Client: The target is a DUF4286 family protein from the Bacteroidota/Chlorobiota group: MIYEVTVRVESHRNGDWVMWIHPHVSRVLATGCFHKATVEQALTNEPADIYEYVIRYSFCHLNDFYRYERDHAAAMRLEGIQFFGNAISATRRLLKQIS

The starting binder is a nanobody: DVQLVESGGGLVQPGGSLRLSCAYSGSGVIIIIVDWYRQAPGKERELVAGIERGGPGYADSTNYADSVKGRFTISRDSAKNTVYLQMNSLKPEDTAVYYCNAVAMRGSTFELYWGQGTQVTVSS

Backbone model:
Amino acid sequence: MIYEVTVRVESHRNGDWVMWIHPHVSRVLATGCFHKATVEQALTNEPADIYEYVIRYSFCHLNDFYRYERDHAAAMRLEGIQFFGNAISATRRLLKQIS
Amino acid sequence: DVQLVESGGGLVQPGGSLRLSCAYSGSGVIIIIVDWYRQAPGKERELVAGIERGGPGYADSTNYADSVKGRFTISRDSAKNTVYLQMNSLKPEDTAVYYCNAVAMRGSTFELYWGQGTQVTVSS
């Protein structure tokens, strides 16, 4: 199962975000709720001053995600808000592999 | 493939010392975070100490449970992909199986690994 986070980053903060995201993803994994993550840049058409990234966190059981949402999610989201404010925005969805 | 191996456990008298090692094997892997946990019989696993890799030119960040501050020291040897837990002034209540847990990066992929554990016994 995948917890997908799509992040849009204003270009003037993009360099900071690229350096910041590695330790941030590592701290999310250290919660023990997810066992793997990938970080990728979207190559689709975006406004010239916006970058888009997709972070995919892998987990085995819905209870792992429920534990993350209950115990950790607010703190992890606050890390991004405190450092970037309105320069980033994010959307989130859960995905199940069907093949 | 990637393996995470603890070593250095054993039997020691109260007041003694042990050094645990958490070695990581795998080509092209960077260890980002290592946490040591311990679990005594009939108890929940608890965080003991953690170390997060600093960036180039930056020091590593460390943290400790209150019960071990001043007695335990976590450190990293980046050339050997190994994290150490130096345990001094050991007490009977430190008796547990000690596990290392690591977040590692290869390319754009991050993975969480658990070791198999190493027994530490402090007997009076």

How does it sit on the target?

Consultant: The structures and outcomes here are all computed; none of these binders has been made or measured. Numbering runs sequentially along each chain, without an antibody scheme.

The binder's CDR3 loop lies along a target strand, where Ser108, Phe110 and Leu112 form backbone hydrogen bonds with target Val39, Ala37 and His35, respectively. Binder Ile32, Ile33, Val103, Met105 and Phe110 cover a helical stretch from target His22 to Ala30, and binder Glu52 forms a salt bridge with target Arg27. This design is our first baseline.

Client: In the first trial, is p.Glu111Pro + p.Leu112Pro predicted to bind more strongly?

Consultant: No, it is predicted to bind far more weakly. In the baseline, binder Glu111 rests against target Lys36 and binder Leu112 pairs with target His35; the variant has no reliable placement. Proline lacks an amide hydrogen and restricts the backbone, so two together probably disrupt the strand pairing.

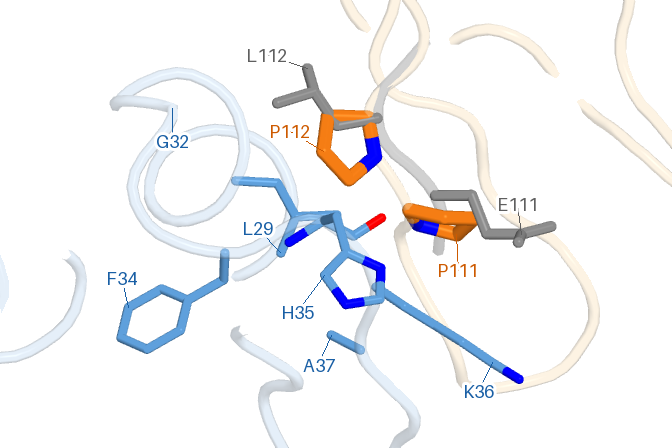
Mutations p.Glu111Pro + p.Leu112Pro are overlaid on the baseline pose, with old side chains gray, new ones orange and target residues, including His35 and Lys36, blue. These views use one predicted model apiece and draw its polar contacts as dashes; the discussion ignores those that don't recur across predictions.

Client: True or false: with p.Glu52Leu + p.Leu112Ile, the binder no longer binds as well as the baseline.

Consultant: True, predicted binding is much weaker. In CDR2, Leu52 touches target Pro23 but cannot form the salt bridge. Binder Ile112 meets target Leu29 and loses the backbone bond to target His35, while binder Ile33 and Val103 leave target Ala30. Either mutation could be responsible.

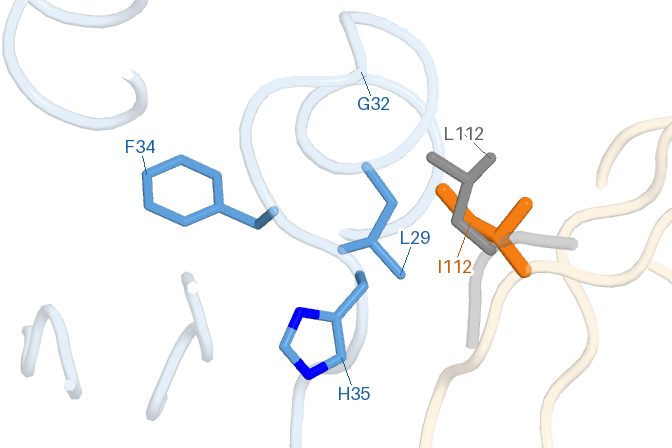
Mutation p.Leu112Ile is shown with target Leu29 and His35.

Client: Would p.Thr109Val make binding worse or better?

Consultant: Neither, by prediction. Binder Thr109 touches target Lys36 and Thr38, whereas valine keeps only the Lys36 contact. The two side chains have similar branched shapes, and the hydroxyl seems dispensable. The baseline stays.

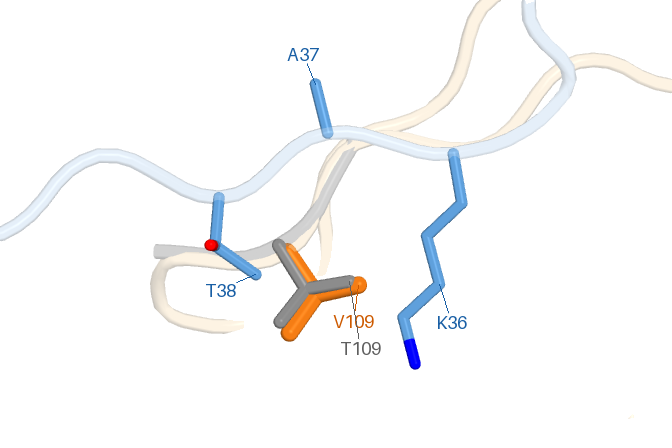
Mutation p.Thr109Val is shown with target Lys36 and Thr38.

Client: Is p.Phe110Arg + p.Glu111Arg expected to bind more strongly?

Consultant: No, it is expected to bind far more weakly. Binder Phe110 normally sits among target His22, Val25 and Ala37, but no dependable pose emerges here. Placing charge in that largely nonpolar site may be costly, as may putting binder Arg111 beside the positive target Lys36.

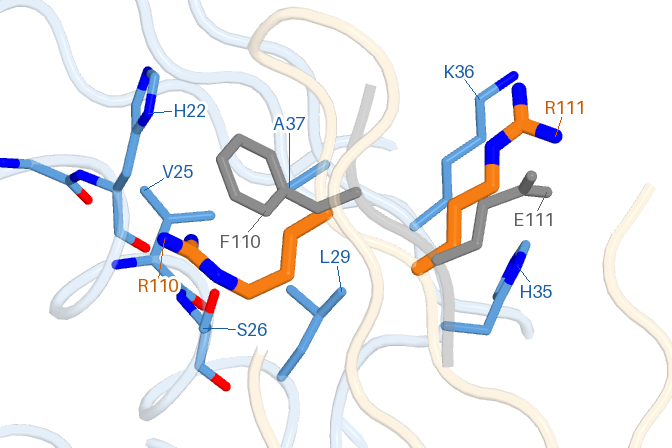
Mutations p.Phe110Arg + p.Glu111Arg are overlaid on the baseline pose near target His22, Val25 and Lys36.

Client: True or false: p.Ile33Val binds less well than the baseline.

Consultant: True, and the predicted loss is large. Ile33, in CDR1, lies against target Ser26, Arg27 and Ala30. Valine is only one carbon smaller, yet the binder's placement becomes uncertain, suggesting that isoleucine's reach toward the helix matters.

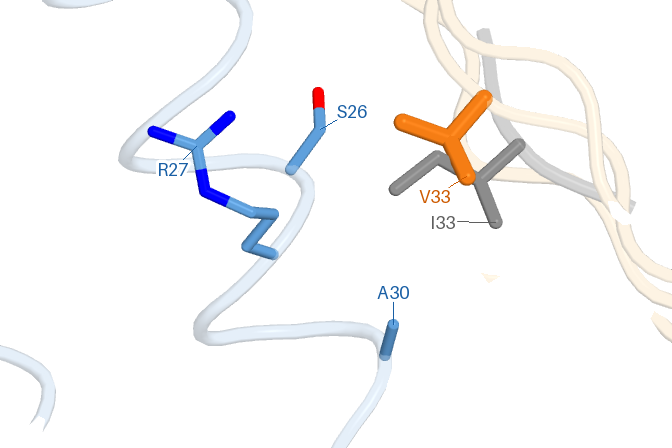
Mutation p.Ile33Val is shown with target Ser26, Arg27 and Ala30.

Client: Hypothetically, would p.Ile33Trp + p.Phe110Gly + p.Leu112Phe be worse or better?

Consultant: Far worse for predicted binding. The original residues contact the target's helix and strand, and their replacements yield no trustworthy pose. Glycine removes the ring between those surfaces, while the two larger side chains may crowd them. This trial cannot separate the effects.

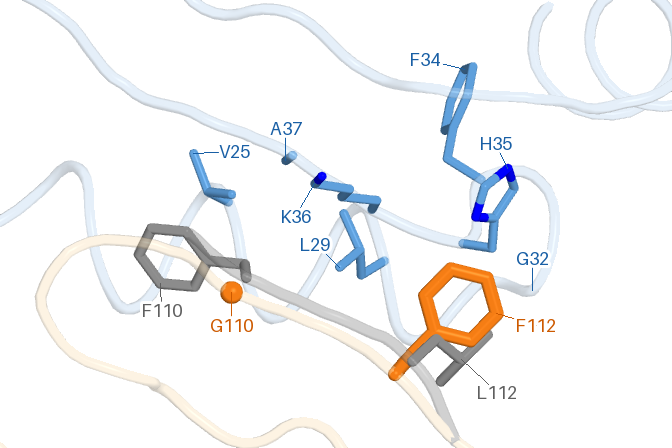
Mutations p.Phe110Gly + p.Leu112Phe are overlaid on the baseline pose near target Val25, Leu29 and His35.

Client: Is p.Leu112Ala predicted to strengthen binding?

Consultant: No, it is predicted to weaken it. Binder Ala112 keeps the backbone hydrogen bond with target His35 but loses leucine's packing against that residue. The side chain therefore seems to contribute beyond the strand pairing.

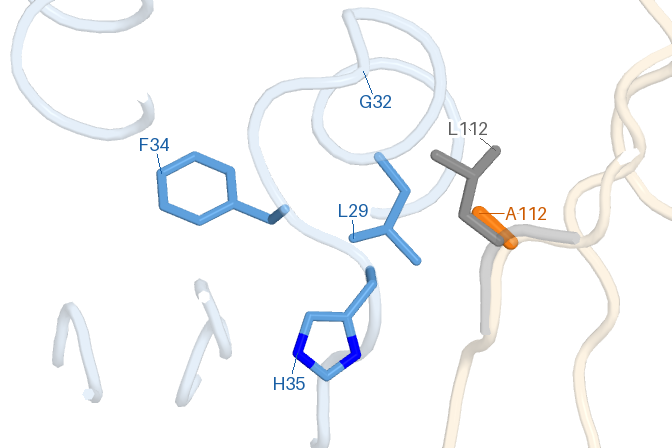
Mutation p.Leu112Ala is shown with target Leu29, Gly32 and His35.

Client: True or false: p.Ile32Leu + p.Glu52Phe + p.Phe110Leu falls short of the baseline.

Consultant: True, its computed binding is far poorer. The baseline has binder Ile32 on target Ser26, the salt bridge to target Arg27 and a ring beside target Val25. The variant alters all three and cannot be placed reliably, so no single mutation takes the blame.

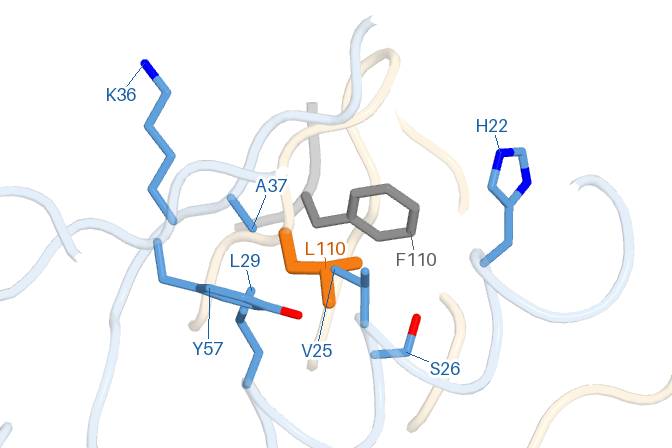
Mutation p.Phe110Leu is overlaid on the baseline pose near target His22, Val25 and Ala37.

Client: Would p.Ser108Val hurt or help?

Consultant: It hurts predicted binding. Both serine and valine make the backbone bond to target Val39, so the contacts do not explain the loss.

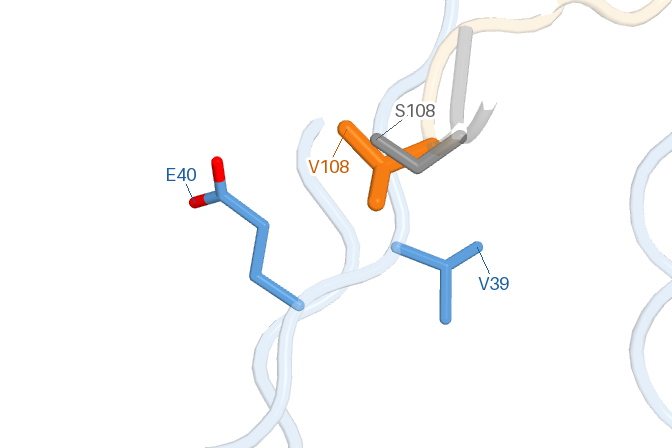
Mutation p.Ser108Val is shown with target Val39 and Glu40.

Client: Is p.Phe110Leu alone predicted to bind more tightly?

Consultant: No, the prediction is for much weaker binding. With leucine replacing the ring against target His22, Val25 and Ala37, no convincing pose remains. Hydrophobicity alone appears insufficient; the site may need phenylalanine's size and flat face.

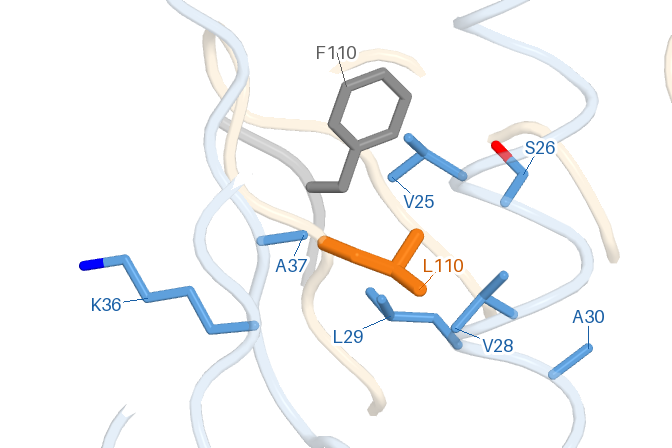
Mutation p.Phe110Leu is overlaid on the baseline pose near target Val25, Leu29 and Ala37.

Client: True or false: p.Ile33Asn + p.Thr109Ser weakens binding.

Consultant: True, predicted binding drops sharply. The original residues touch the target's helix and strand, respectively, and the variant's position is unresolved. Putting a polar amide at binder position 33 is a plausible cause, given its sensitivity to valine, though serine may contribute.

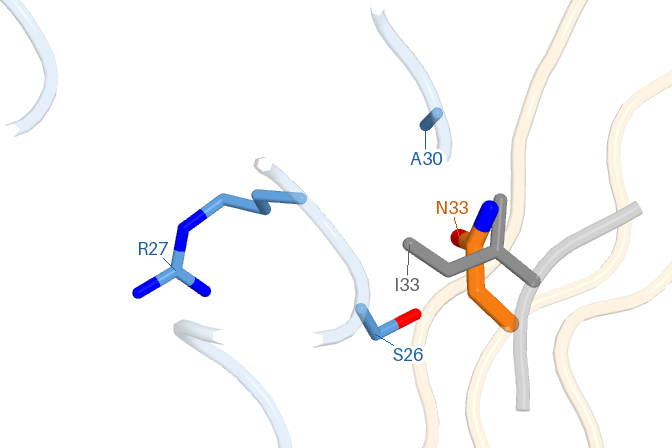
Mutation p.Ile33Asn is shown with target Ser26, Arg27 and Ala30.

Client: Would p.Met105Arg make this binder worse or better?

Consultant: Better, according to the prediction, and it becomes the baseline. In CDR3, Arg105 lies against target His22 as methionine does, offering a long side chain with a charged tip. Elsewhere, binder framework residue Tyr37 gains a hydrogen bond to the backbone of target Ala30, so the benefit may be partly indirect.

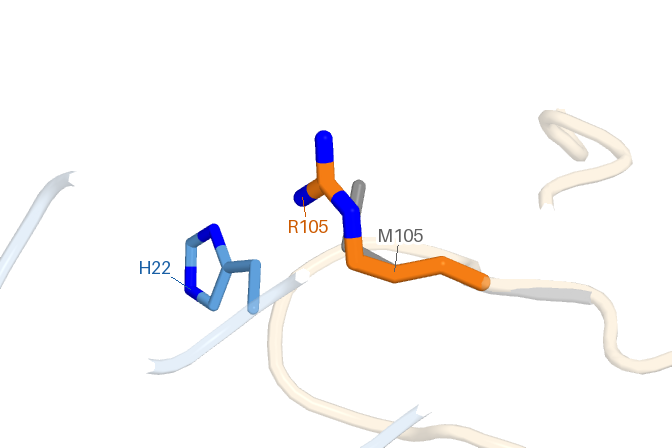
Mutation p.Met105Arg is shown with target His22.

Client: Is p.Ser108Asp predicted to improve on that baseline?

Consultant: No, modelled binding is far weaker. Binder Ser108 pairs with target Val39 through its backbone, whereas the aspartate variant has no credible pose. The mutation adds negative charge, but there are no contacts to show why it fares poorly here.

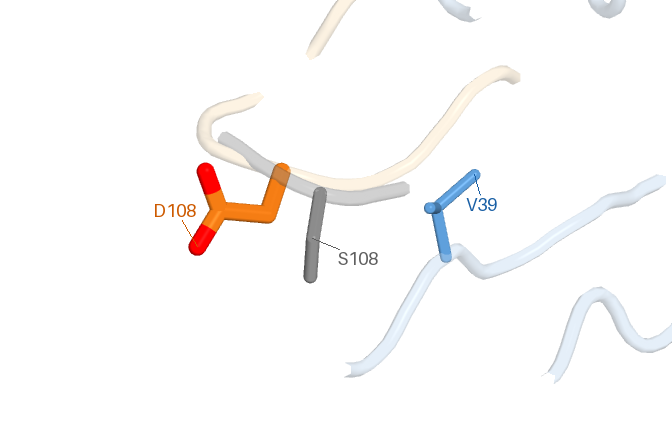
Mutation p.Ser108Asp is overlaid on the baseline pose near target Val39.

Client: True or false: p.Phe110Val no longer matches the baseline.

Consultant: True, it is expected to bind far less well, and its placement is uncertain. Valine is probably too short to span target His22, Val25 and Ala37, consistent with the leucine result.

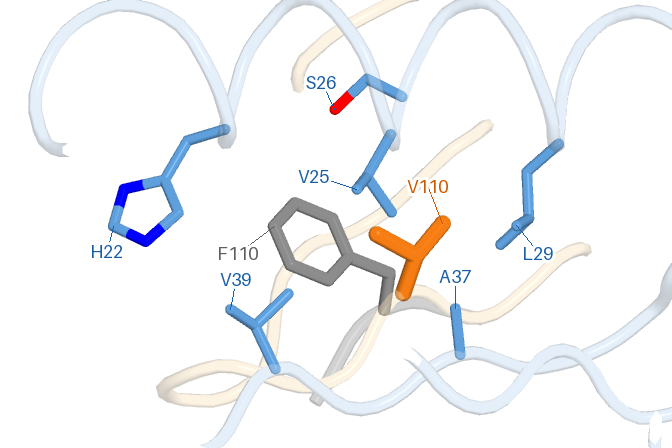
Mutation p.Phe110Val is overlaid on the baseline pose near target His22, Val25 and Ala37.

Client: Hypothetically, is p.Val103Phe + p.Phe110Gly + p.Leu112Pro worse or better?

Consultant: Much worse in the prediction. Binder Val103 fits against target Ser26, Leu29 and Ala30, where phenylalanine may be too bulky. Glycine removes the neighbouring ring, and proline may disturb pairing with target His35. Without a reliable pose, these remain possibilities.

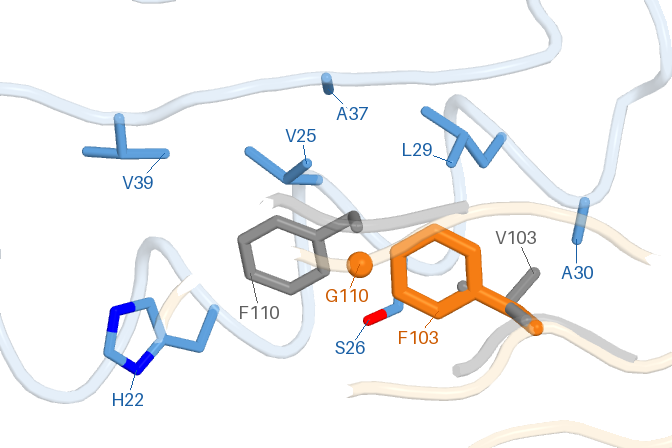
Mutations p.Val103Phe + p.Phe110Gly are overlaid on the baseline pose near target Ser26, Leu29 and Ala37.

Client: Is p.Ile32Met + p.Glu111Asn predicted to bind more strongly?

Consultant: Yes, the predicted gain is large, and both mutations enter the baseline. In CDR1, Met32 keeps the contact with target Ser26 and also reaches His22, plausibly because methionine is longer and more flexible. Binder Asn111 only grazes target Leu29, His35 and Lys36, giving up glutamate's packing on Lys36. Binder Glu52 adds packing against target Arg27, while the binder's Tyr37 hydrogen bond and Thr109 contact with target Thr38 disappear. This trial isolates neither mutation.

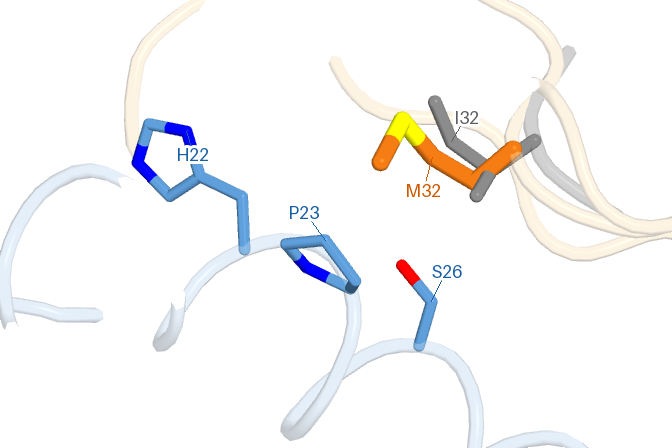
Mutation p.Ile32Met is shown with target His22, Pro23 and Ser26.

Client: True or false: p.Asp35Ser + p.Ser108Asp + p.Thr109Val binds less well than this baseline.

Consultant: False; it is predicted to bind better, and all three are carried forward. Binder Asp35 only brushes target Ala30, and serine there makes no steady contact. Binder Asp108 keeps the backbone bond to target Val39, packs against it and hydrogen-bonds to target His22. At binder position 109, contact shifts from target Lys36 to Thr38.

Binder Arg105 now also hydrogen-bonds to target His22, binder Tyr37 regains its bond, and binder Leu112 gains contact with target Gly32. Since p.Ser108Asp alone fares badly on an earlier baseline, its effect seems to depend on the surrounding sequence.

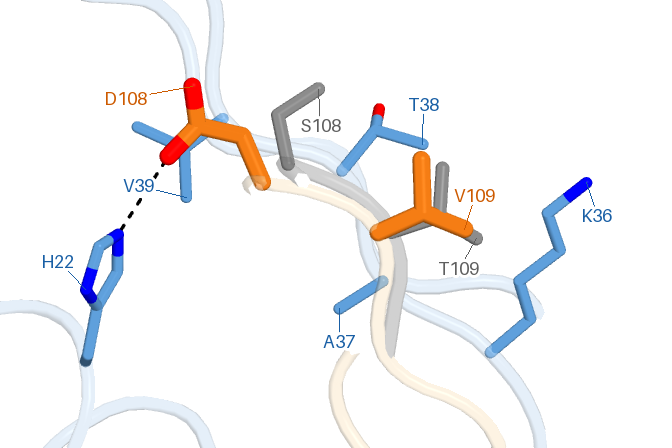
Mutations p.Ser108Asp + p.Thr109Val are shown with target His22, Thr38 and Val39.

Client: Would p.Asp108Tyr + p.Leu112Ile make binding worse or better?

Consultant: Worse, as modelled. Binder Tyr108 rests on target Thr38 and Glu40, but the hydrogen bonds from binder positions 105 and 108 to target His22 vanish. Binder Ile112 keeps target Leu29 and His35 but loses Gly32. Both mutated positions retain their backbone bonds, which points to side-chain contacts as the likely cost.

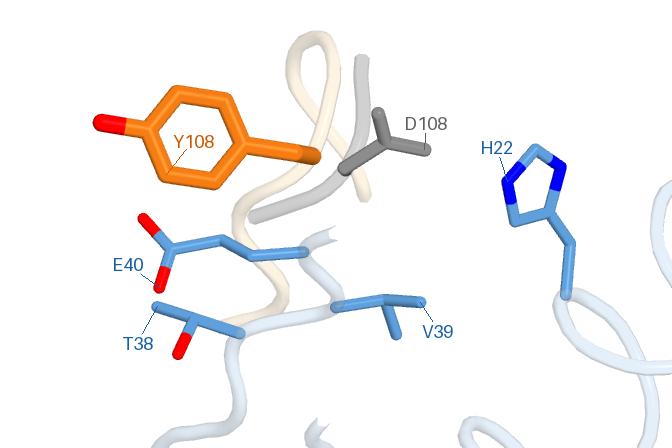
Mutation p.Asp108Tyr is shown with target His22, Thr38 and Glu40.

Client: Is p.Asn111Glu predicted to bind more strongly?

Consultant: No, predicted binding is comparable, so the baseline stays. Either side chain only skims target Leu29, His35 and Lys36. Because restoring glutamate changes little, binder Met32 probably accounts for the earlier joint gain.

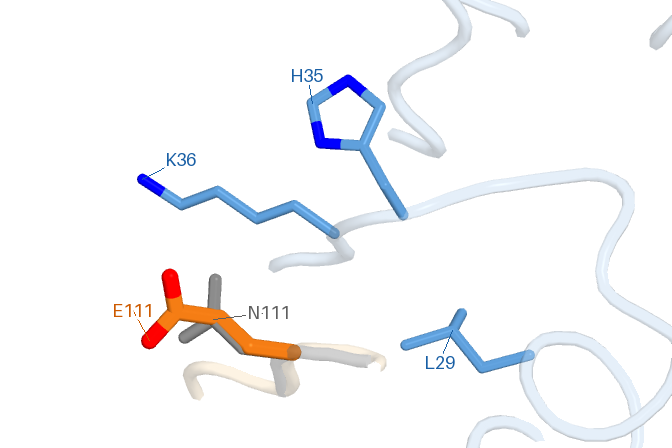
Mutation p.Asn111Glu is shown with target Leu29, His35 and Lys36.

Client: Which design is best overall?

Consultant: The one carrying p.Ile32Met + p.Asp35Ser + p.Met105Arg + p.Ser108Asp + p.Thr109Val + p.Glu111Asn. It is predicted to bind far better than the start, with a confidently modelled interface. Its sequence is: DVQLVESGGGLVQPGGSLRLSCAYSGSGVIIMIVSWYRQAPGKERELVAGIERGGPGYADSTNYADSVKGRFTISRDSAKNTVYLQMNSLKPEDTAVYYCNAVARRGDVFNLYWGQGTQVTVSS

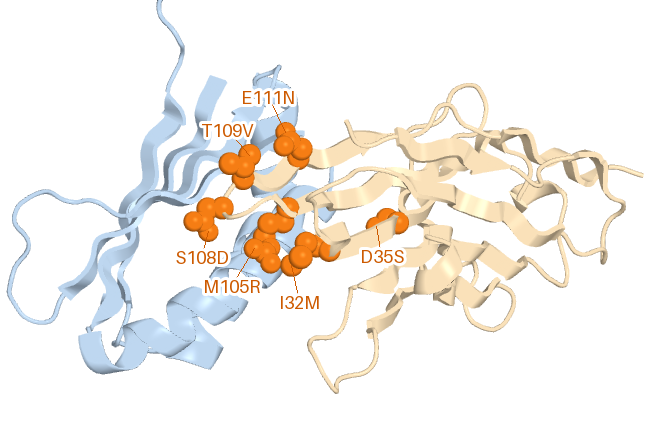
The whole final complex shows the target in pale blue and the binder in pale orange, with side chains that differ from the start as orange spheres.

Client: What does this target want from a binder?

Consultant: The predictions favor a CDR3 that pairs with the target strand through the backbones of positions 108, 110 and 112, with phenylalanine's ring at 110 and leucine's bulk at 112. Against the helix, they favor nonpolar binder residues: a long Met32, Ile33 and a compact Val103. The best design also keeps binder Glu52 opposite target Arg27 and binder Tyr37 bonded to target Ala30, although no trial isolates binder positions 37, 52 or 103.

Around target His22, they favor hydrogen bonds from binder Arg105 and Asp108, with the aspartate supported only alongside its accompanying mutations. Binder position 109 accepts threonine or valine, and 111 glutamate or asparagine. The predictions argue against replacing binder Phe110, shortening Ile33 or Leu112, or putting proline in the pairing segment.